# What the strand surface of bacterial uL22 asks of a helical minibinder

The patch of target covered here is mostly β-strand with loop at its edges. Greasy and aromatic side chains sit among several positively charged ones, so a binder has to satisfy both. The target is the large ribosomal subunit protein uL22 from Bacteria, and the binder is a 63-residue minibinder that lays two helices across that patch.

Target sequence: MEAKAKFTYIRQSPRKLRLVVDLVRGKGVQEALDCLKFQRKVGAVDVSKLIRSAVANALQKGGARADRLFVKTIMVDQAAIMKRFMPRAKGSASSIQKKLSHMTVVLDERI

Starting binder sequence: DEELEELFMEFQEAAEDEFFEQVEQVPGDDIEELDRLFQQYTEFMEAAFEIFMEIEEEYEENQ

Predicted starting complex, target first:
């Protein structure tokens, strides 16, 4: 009884998101959401939304109980790099690179 | 011109915000649509920056 959710093109870098996902890997869903509630990082909101989406998917299948779900797998991948152009460096390849992220969570049931 | 540069930076921020708003409306597993949106945004911003640089260059020549 696995349930998945995936968010793509998240406006946070993989490095910052990985710090957050490491806090919740392996935890029960309620424990993970409680942990994320006290984090002040913007990435915590994205991870919380991802887990809630996966819970909703699990409940939609029927027979799943939210209090038995845990974070089996959670991964952060680097997505494309978004350029932000800096006009003050006229005529050069002057841009900064903003890394975007993909996140995938897999929830499963504990007995 | 610093005013032109500031205007471009505001334009770029608005375009970034619009892209992420569009992404939020698409299911995360619809990879083709999401990649299309990102490519569309990227091409749009590259073209916009090129046009901005041409305008700024013309403005300097007329000073």
């Amino acid at each position: 009884m696995e349930a998945k959710a995936k968010f793509t093109y998240i406006r946070q870098s993989p490095r910052k998101l990985r710090l957050v996902v490491d806090l919740v890997r392996g935890k029960g869903v309620q424990e993970a959401l409680d942990c994320l509630k006290f984090q002040r990082k913007v990435g915590a909101v994205d991870v919380s939304k991802l887990i809630r989406s996966a819970v909703a998917n699990a409940l939609q299948k029927g027979g799943a109980r939210a209090d038995r779900l845990f974070v089996k797998t959670i991964m952060v991948d680097q997505a494309a790099i978004m350029k932000r152009f800096m006009p003050r460096a006229k005529g050069s390849a002057s841009s900064i690179q903003k890394k975007l992220s993909h996140m995938t969570v897999v929830l499963d049931e504990r007995i | 011109d610093e005013e032109l540069e500031e205007l471009f930076m505001e334009f770029q921020e608005a375009a970034e915000d619009e892209f992420f708003e569009q992404v939020e409306q698409v299911p995360g597993d619809d990879i083709e649509e999401l990649d299309r949106l990102f490519q569309q945004y990227t091409e749009f911003m590259e073209a916009a920056f090129e046009i901005f640089m041409e305008i700024e260059e013309e403005y300097e020549e007329n000073q």

In the starting model, helix 1 of the binder puts F8 and M9 near target P87, pairs E13 and E16 with target R84, and pairs E16 and D17 with target R11. Binder F19, V23 and L34 surround target Y9, F20 reaches R11, M82 and L100, and M45 and F49 from helix 2 cover F85.

Structures and binding effects alike come from computation; nothing here was measured at the bench. Each variant was built on the incumbent, and its replacements were carried forward only if it was predicted to beat that incumbent.

## The outer side of helix 1

Binding was evaluated for E24R, which helped binding, according to the prediction. R24 became part of the incumbent. Position 24 lies late in helix 1, and neither the old glutamate nor the new arginine held a steady contact with the target. The swap does reverse a charge, and a positive side chain may simply suit the binder better here, but the contacts don't explain the gain.

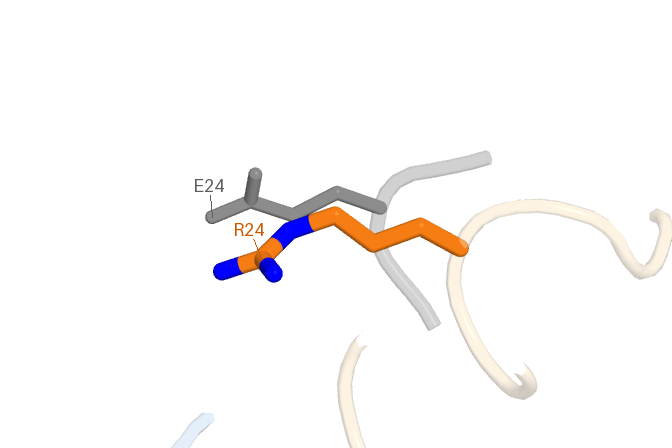
Close-up of E24R, with no target residue close enough to be drawn. In every panel, a dashed line is a polar contact in that particular model; the text counts only contacts that most of the models share.

## The arginines and the Y9 pocket

The E16K + F19L + F20L + L34W variant binds the target much worse, probably, so the incumbent stood. E16 had bridged target R11 and R84, F19 covered Y9 and M82, F20 covered R11, M82 and L100, and L34 touched T8 and Y9. The variant's modelled placement was too uncertain to read new contacts. K16 would set positive charge against two arginines, a likely contributor, though four replacements came together.

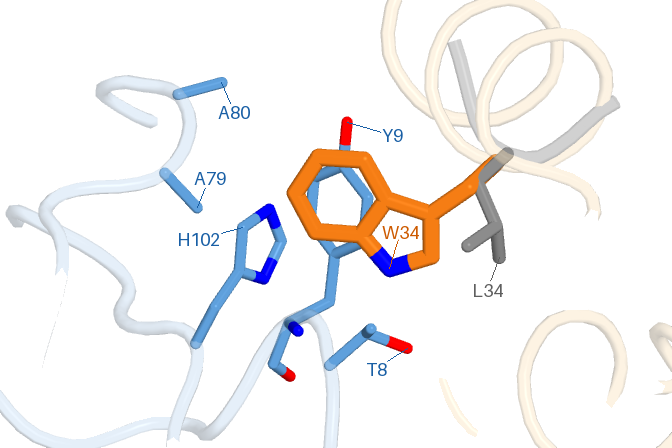
Close-up of L34W, laid onto the earlier design's pose, near target T8, Y9, A79, A80 and H102.

The E16M + F49G variant should bind the target far less tightly than the incumbent, which was kept. M16 removes the acid that had faced R11 and R84, while G49 removes an aromatic side chain from F85 and A93. Either loss could plausibly hurt. The model gave no dependable pose, and the pair can't be separated.

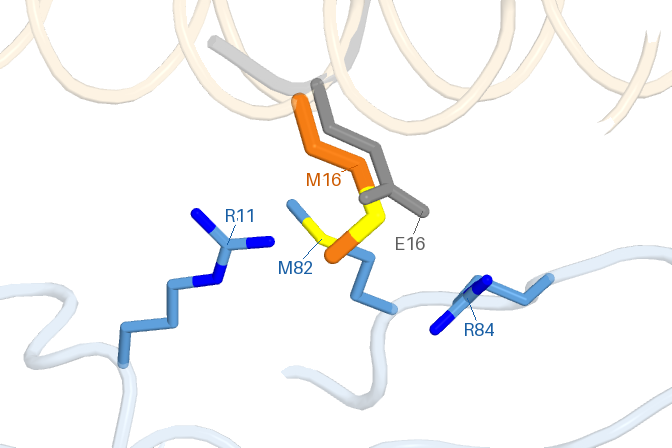
Close-up of E16M near target R11, M82 and R84.

## The K6 edge and the R84 bridge

I31W + M45L on the binder: predicted binding down vs. the incumbent, so neither was kept. I31, early in helix 2, had only grazed target K6; W31 covered K6, T8 and H102. L45 sat against F85 more firmly than M45 had. Yet F8 lost P87, D35 lost its hydrogen bond to Y9, and F38 lost M82. The new local contacts may have cost more elsewhere than they gave.

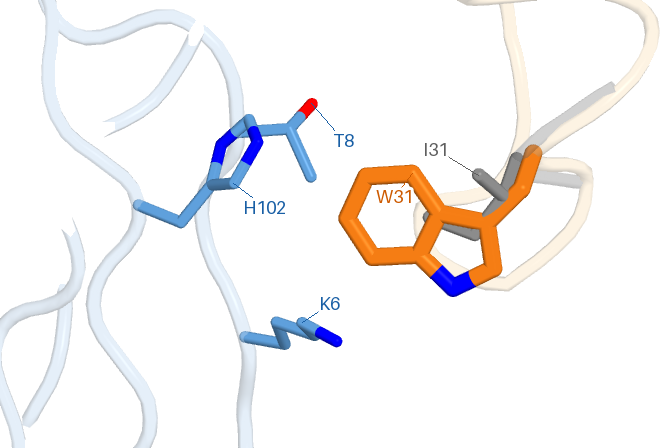
Close-up of I31W near target K6, T8 and H102.

For the variant E13D + I31K, predicted target affinity versus the incumbent was higher, and both replacements were carried forward. D13 kept the salt bridge to target R84 with a shorter acid. K31 held no steady contact, where I31 had made only a marginal one with K6. E5 also picked up R88. Aspartate evidently still serves R84, but the contacts don't show which replacement brought the gain.

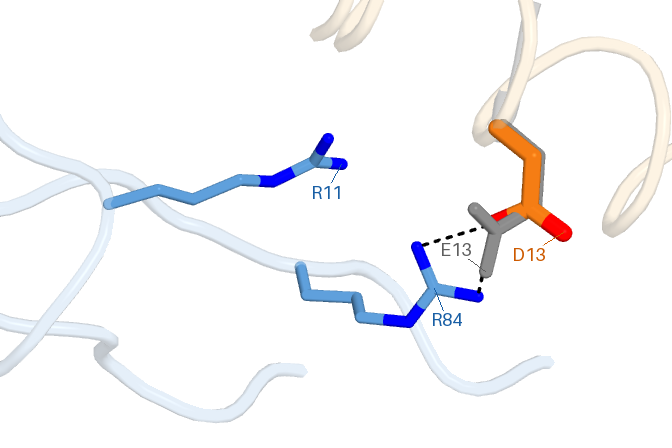
Close-up of E13D near target R11 and R84.

## Around F85

Binding was evaluated for Q12M + M45W, which hurt binding badly in the prediction; the incumbent remained. Q12 had lain against R84 and F85, its side chain hydrogen-bonded to the backbone of F85. Methionine can't make that bond, which probably mattered. W45 put a much bulkier group where M45 had met F85, but no reliable pose shows how it fitted.

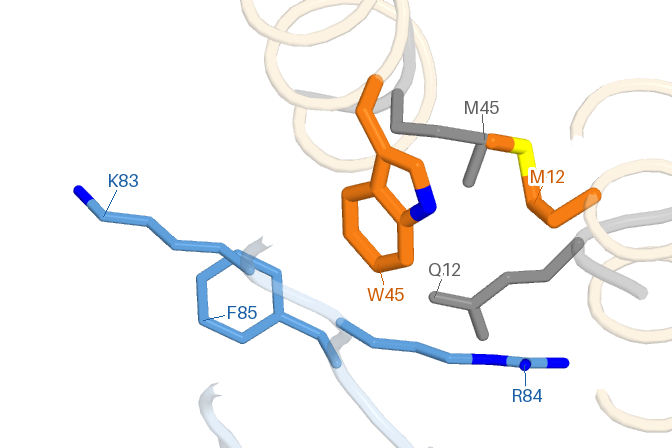
Close-up of Q12M and M45W near target K83, R84 and F85.

The F8I + E16D + L34A + M45F variant binds the target far worse, probably, and was dropped. D16 kept the bridges to R11 and R84 and its contact with M82, and A34 still touched Y9. I8, however, lost F85 and P87, and F45 only skimmed K83 and F85. The weakened cover over F85 is a reasonable suspect, with the blame unassigned among the four.

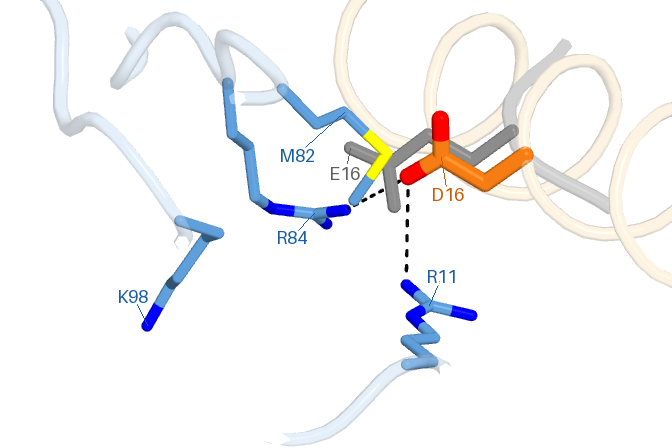
Close-up of E16D near target R11, M82, R84 and K98.

## Y9, R11 and the central strand

The F20K + V23L variant should bind the target far less tightly than the incumbent, which stayed in place. F20 had covered R11, M82 and L100, and V23 had rested on Y9. Lysine would bring positive charge toward R11 in place of an aromatic ring, a plausible reason for the drop. With no trustworthy pose, the part played by L23 is unknown.

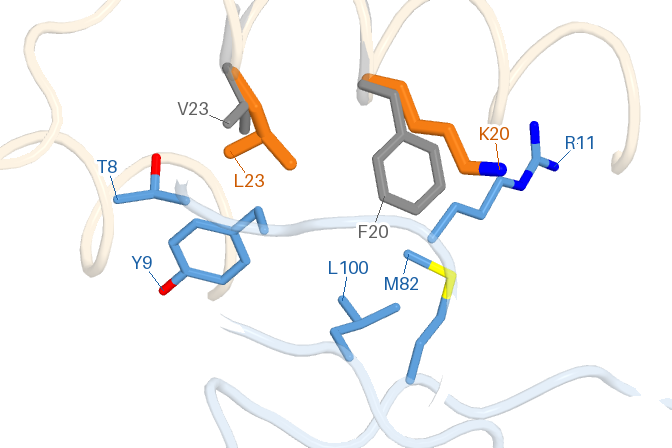
Close-up of F20K and V23L, laid onto the earlier design's pose, near target T8, Y9, R11, M82 and L100.

D17A + F38Y on the binder: predicted binding sharply down vs. the incumbent, and neither was kept. A17 lost the salt bridge to R11. Y38 still touched Y9 and A80, exchanged M82 for I81, and gained a side-chain hydrogen bond to the backbone of I81. F49 and M53 found new contacts around G91 to A93, while E5 lost R88 and F8 lost F85. Alanine offers R11 neither charge nor polarity, which may be part of the cost.

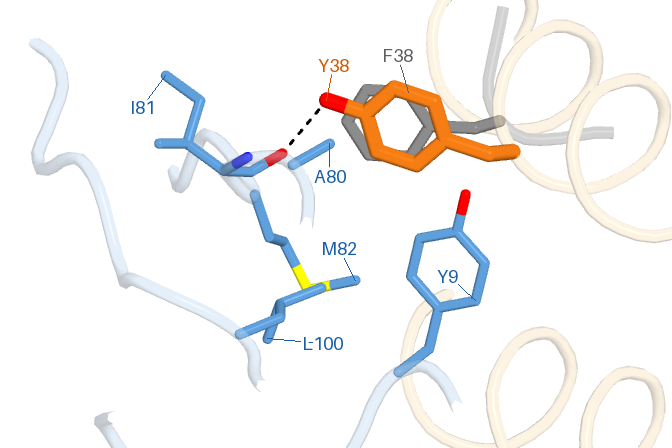
Close-up of F38Y near target Y9, A80, I81, M82 and L100.

## K83 and F85

For the variant M45K, predicted target affinity versus the incumbent was far lower, so M45 stayed. This replacement was made alone, so the effect belongs to it. K45 still touched F85 and even gained a side-chain hydrogen bond to the backbone of K83, but E46 lost its salt bridge with K83. A second positive charge beside K83 is probably unwelcome, and the extra hydrogen bond didn't compensate.

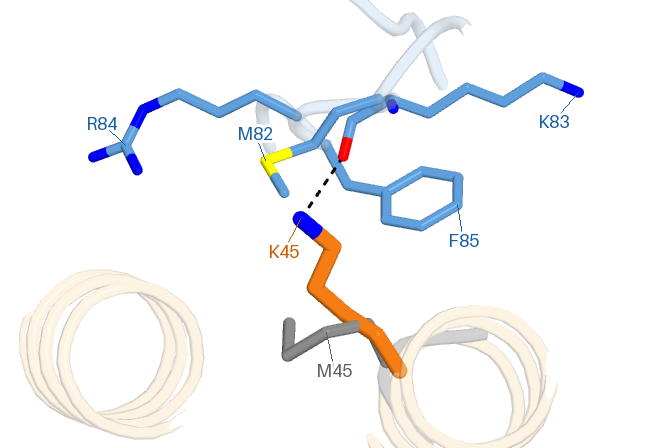
Close-up of M45K near target M82, K83, R84 and F85.

Binding was evaluated for M9L + Q12E + E16Q + F49R, which hurt binding severely in the prediction, leaving the incumbent in place. M9 had covered M86 and P87, Q12 had held the backbone of F85, E16 had bridged R11 and R84, and F49 had covered F85 and P87. Q16 gives up the negative charge and R49 adds a positive one to an already positive surface, both plausible faults. The pose was too uncertain to go further.

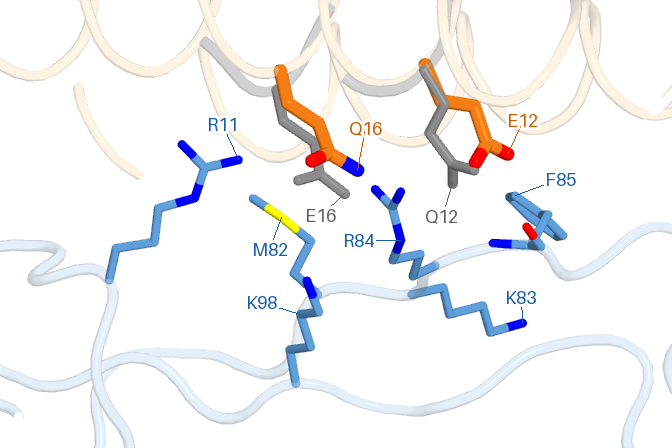
Close-up of E16Q and Q12E, laid onto the earlier design's pose, near target R11, M82, K83, R84, F85 and K98.

The V23L + M45G + E46D + F49V variant binds the target much worse, probably, and was not adopted. M45 and F49 had both covered F85, E46 had bridged K83, and V23 had met Y9. G45 and V49 shrink the greasy cover over F85, which likely hurts. D46 keeps its charge, but without a dependable pose its bridge can't be checked.

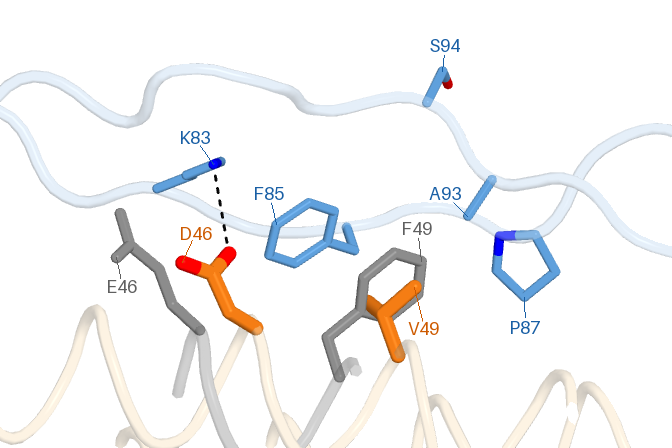
Close-up of F49V and E46D near target K83, F85, P87, A93 and S94.

## Y9, M82 and the bridge to R84

The D13E + F19Y variant should bind the target far less tightly than the incumbent, so D13 and F19 were retained. E13, the starting residue restored, bridged both R11 and R84, one more partner than D13 had. Y19 kept M82 but lost Y9. The extra bridge clearly didn't rescue the variant; the lost Y9 contact may have counted against it, though the two replacements weren't tested apart.

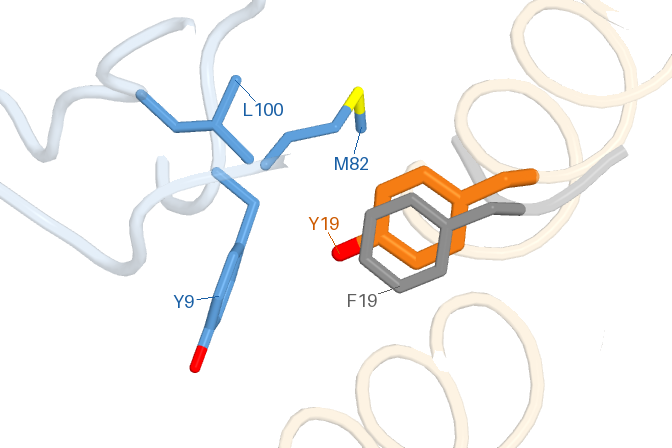
Close-up of F19Y near target Y9, M82 and L100.

F20W + M45W on the binder: predicted binding far down vs. the incumbent, which was unchanged. Both tryptophans preserve greasy character, so polarity isn't the obvious problem. Their size may be, since F20 already touched R11, M82 and L100 and M45 already met F85. No reliable pose was available to test that.

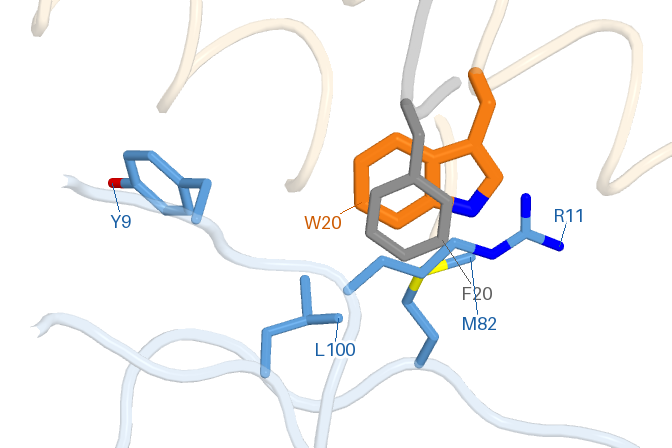
Close-up of F20W near target Y9, R11, M82 and L100.

For the variant L34S + E57R, predicted target affinity versus the incumbent was higher, and both replacements were carried forward. S34, smaller and polar, still touched Y9. R57, like E57, met nothing on the target. R24 gained F7 and M53 gained G91, while E5 lost R88 and E46 lost K83. These mixed changes don't account for the gain.

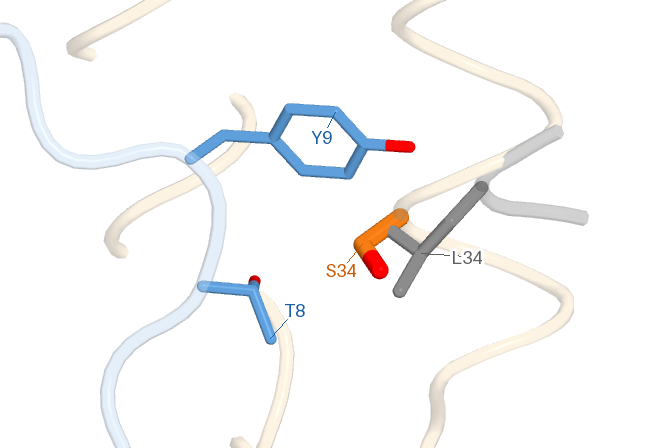
Close-up of L34S near target T8 and Y9.

## The outer face and the G91–A93 loop

Binding was evaluated for E43D + E61A, which neither helped nor hurt binding in the prediction, so the incumbent was left as it was. Both positions are on helix 2, and neither touched the target before or after. That fits the flat result.

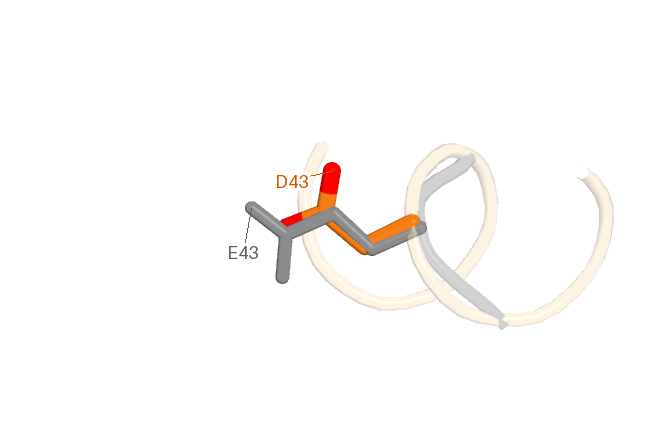
Close-up of E43D, with no target residue close enough to be drawn.

The E5D + E16R + G28E + F49Y variant binds the target far worse, probably, and was set aside. E5 had touched P87, G28 in the loop had brushed K6 and T8, and F49 had covered F85, P87 and A93. R16 would face R11 and R84 with like charge, a probable source of trouble. The pose was unreliable, and the other three replacements can't be cleared.

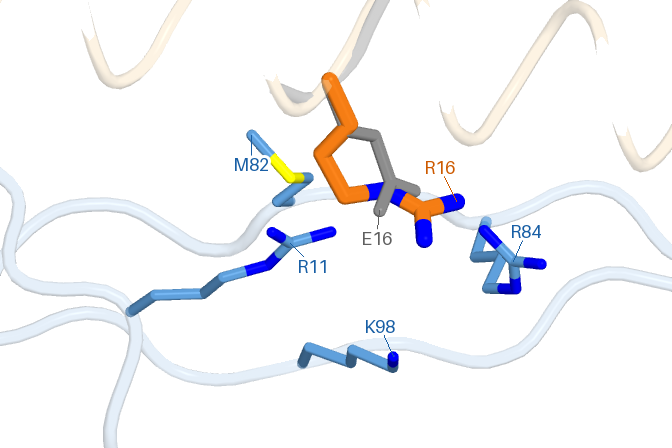
Close-up of E16R, laid onto the earlier design's pose, near target R11, M82, R84 and K98.

The D17N + M53Q variant should bind the target about as well as the incumbent, and was not carried forward. N17 replaced the salt bridge to R11 with a hydrogen bond, so a polar partner remained. Q53 lost M53's contacts with G91, S92 and A93, while E5 regained R88. Those loop contacts seem to be worth little, unless N17 offset their loss.

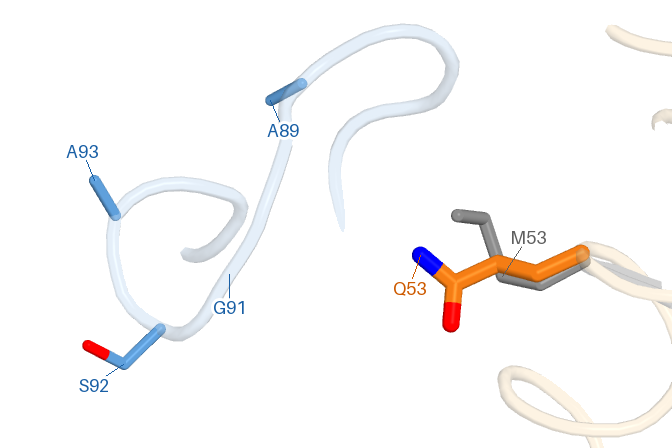
Close-up of M53Q near target A89, G91, S92 and A93.

## The I81 backbone and the P87 end

D1S + F38Q + F52Y + E61A on the binder: predicted binding up vs. the incumbent, and all four were carried forward. Q38 gave up F38's contacts with Y9, A80, M82 and L100, but touched I81 and hydrogen-bonded to its backbone through the side chain. Y52 stayed on P87; S1 and A61 touched nothing. E16 exchanged its bridge to R11 for one to K98, and F8 lost F85 and P87. The polar fit at I81 may help, but the credit is shared.

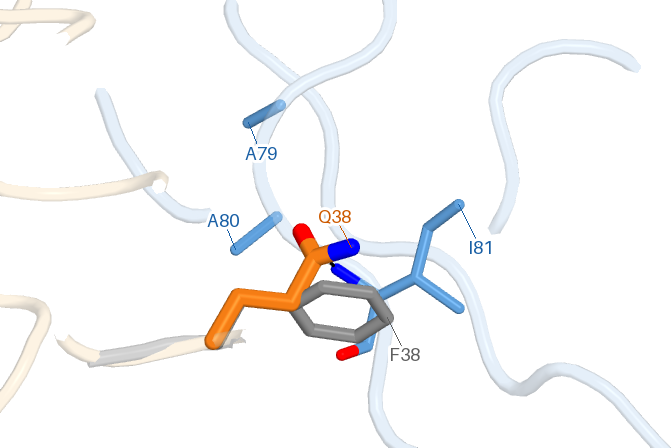
Close-up of F38Q, with the old binder laid onto the new pose, near target A79, A80 and I81.

This was the best design overall, predicted to bind far better than the start, with a confidently modelled interface.

Final binder sequence: SEELEELFMEFQDAAEDEFFEQVRQVPGDDKEESDRLQQQYTEFMEAAFEIYMEIEREYEANQ

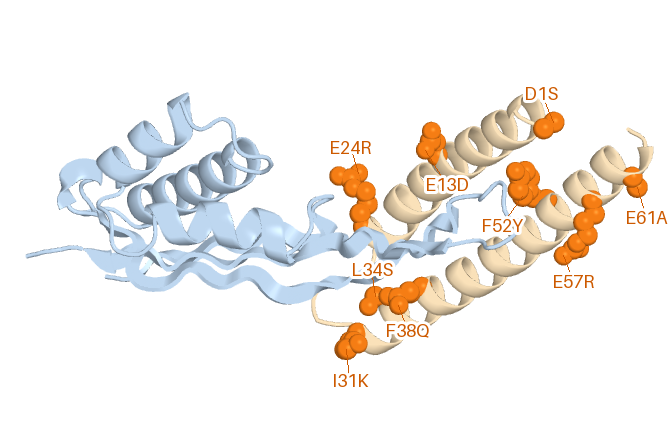
The whole final complex, with target in pale blue, binder in pale orange and the side chains that differ from the start as orange spheres.

## What this target wants from a binder

The predictions favor acids facing the target's positive residues. E16 is the clearest case: lysine, methionine, aspartate, glutamine and arginine all appeared there only in variants that fell far behind, though always with other replacements. In the final model it bridges R84 and K98. D13 serves R84, D17 serves R11 and E46 serves K83. At 17, asparagine was tolerated in a paired variant, so a polar partner may be enough.

They also favor keeping F19 and F20 around Y9, R11, A80 and M82, V23 on Y9, and F49 on F85 and A93. Every replacement tried at these four positions came in a losing combination, so the preference is consistent but not isolated. Q12 should keep its side-chain hydrogen bond to the backbone of F85. M45 is best left alone: lysine failed there by itself, even though methionine makes no listed contact in the final model.

Greasy isn't always better. Serine at 34 and glutamine at 38 both arrived in improved variants, so small or polar groups can work beside Y9 and I81. A hydrogen bond to I81 is no guarantee, since Y38 made one in a variant that failed. Away from the target, E24R helped on its own for reasons the contacts don't reveal.

What to avoid, on these predictions, is new positive charge facing R11, R84 or K83, and trading away the cover over F85 for a few extra contacts elsewhere.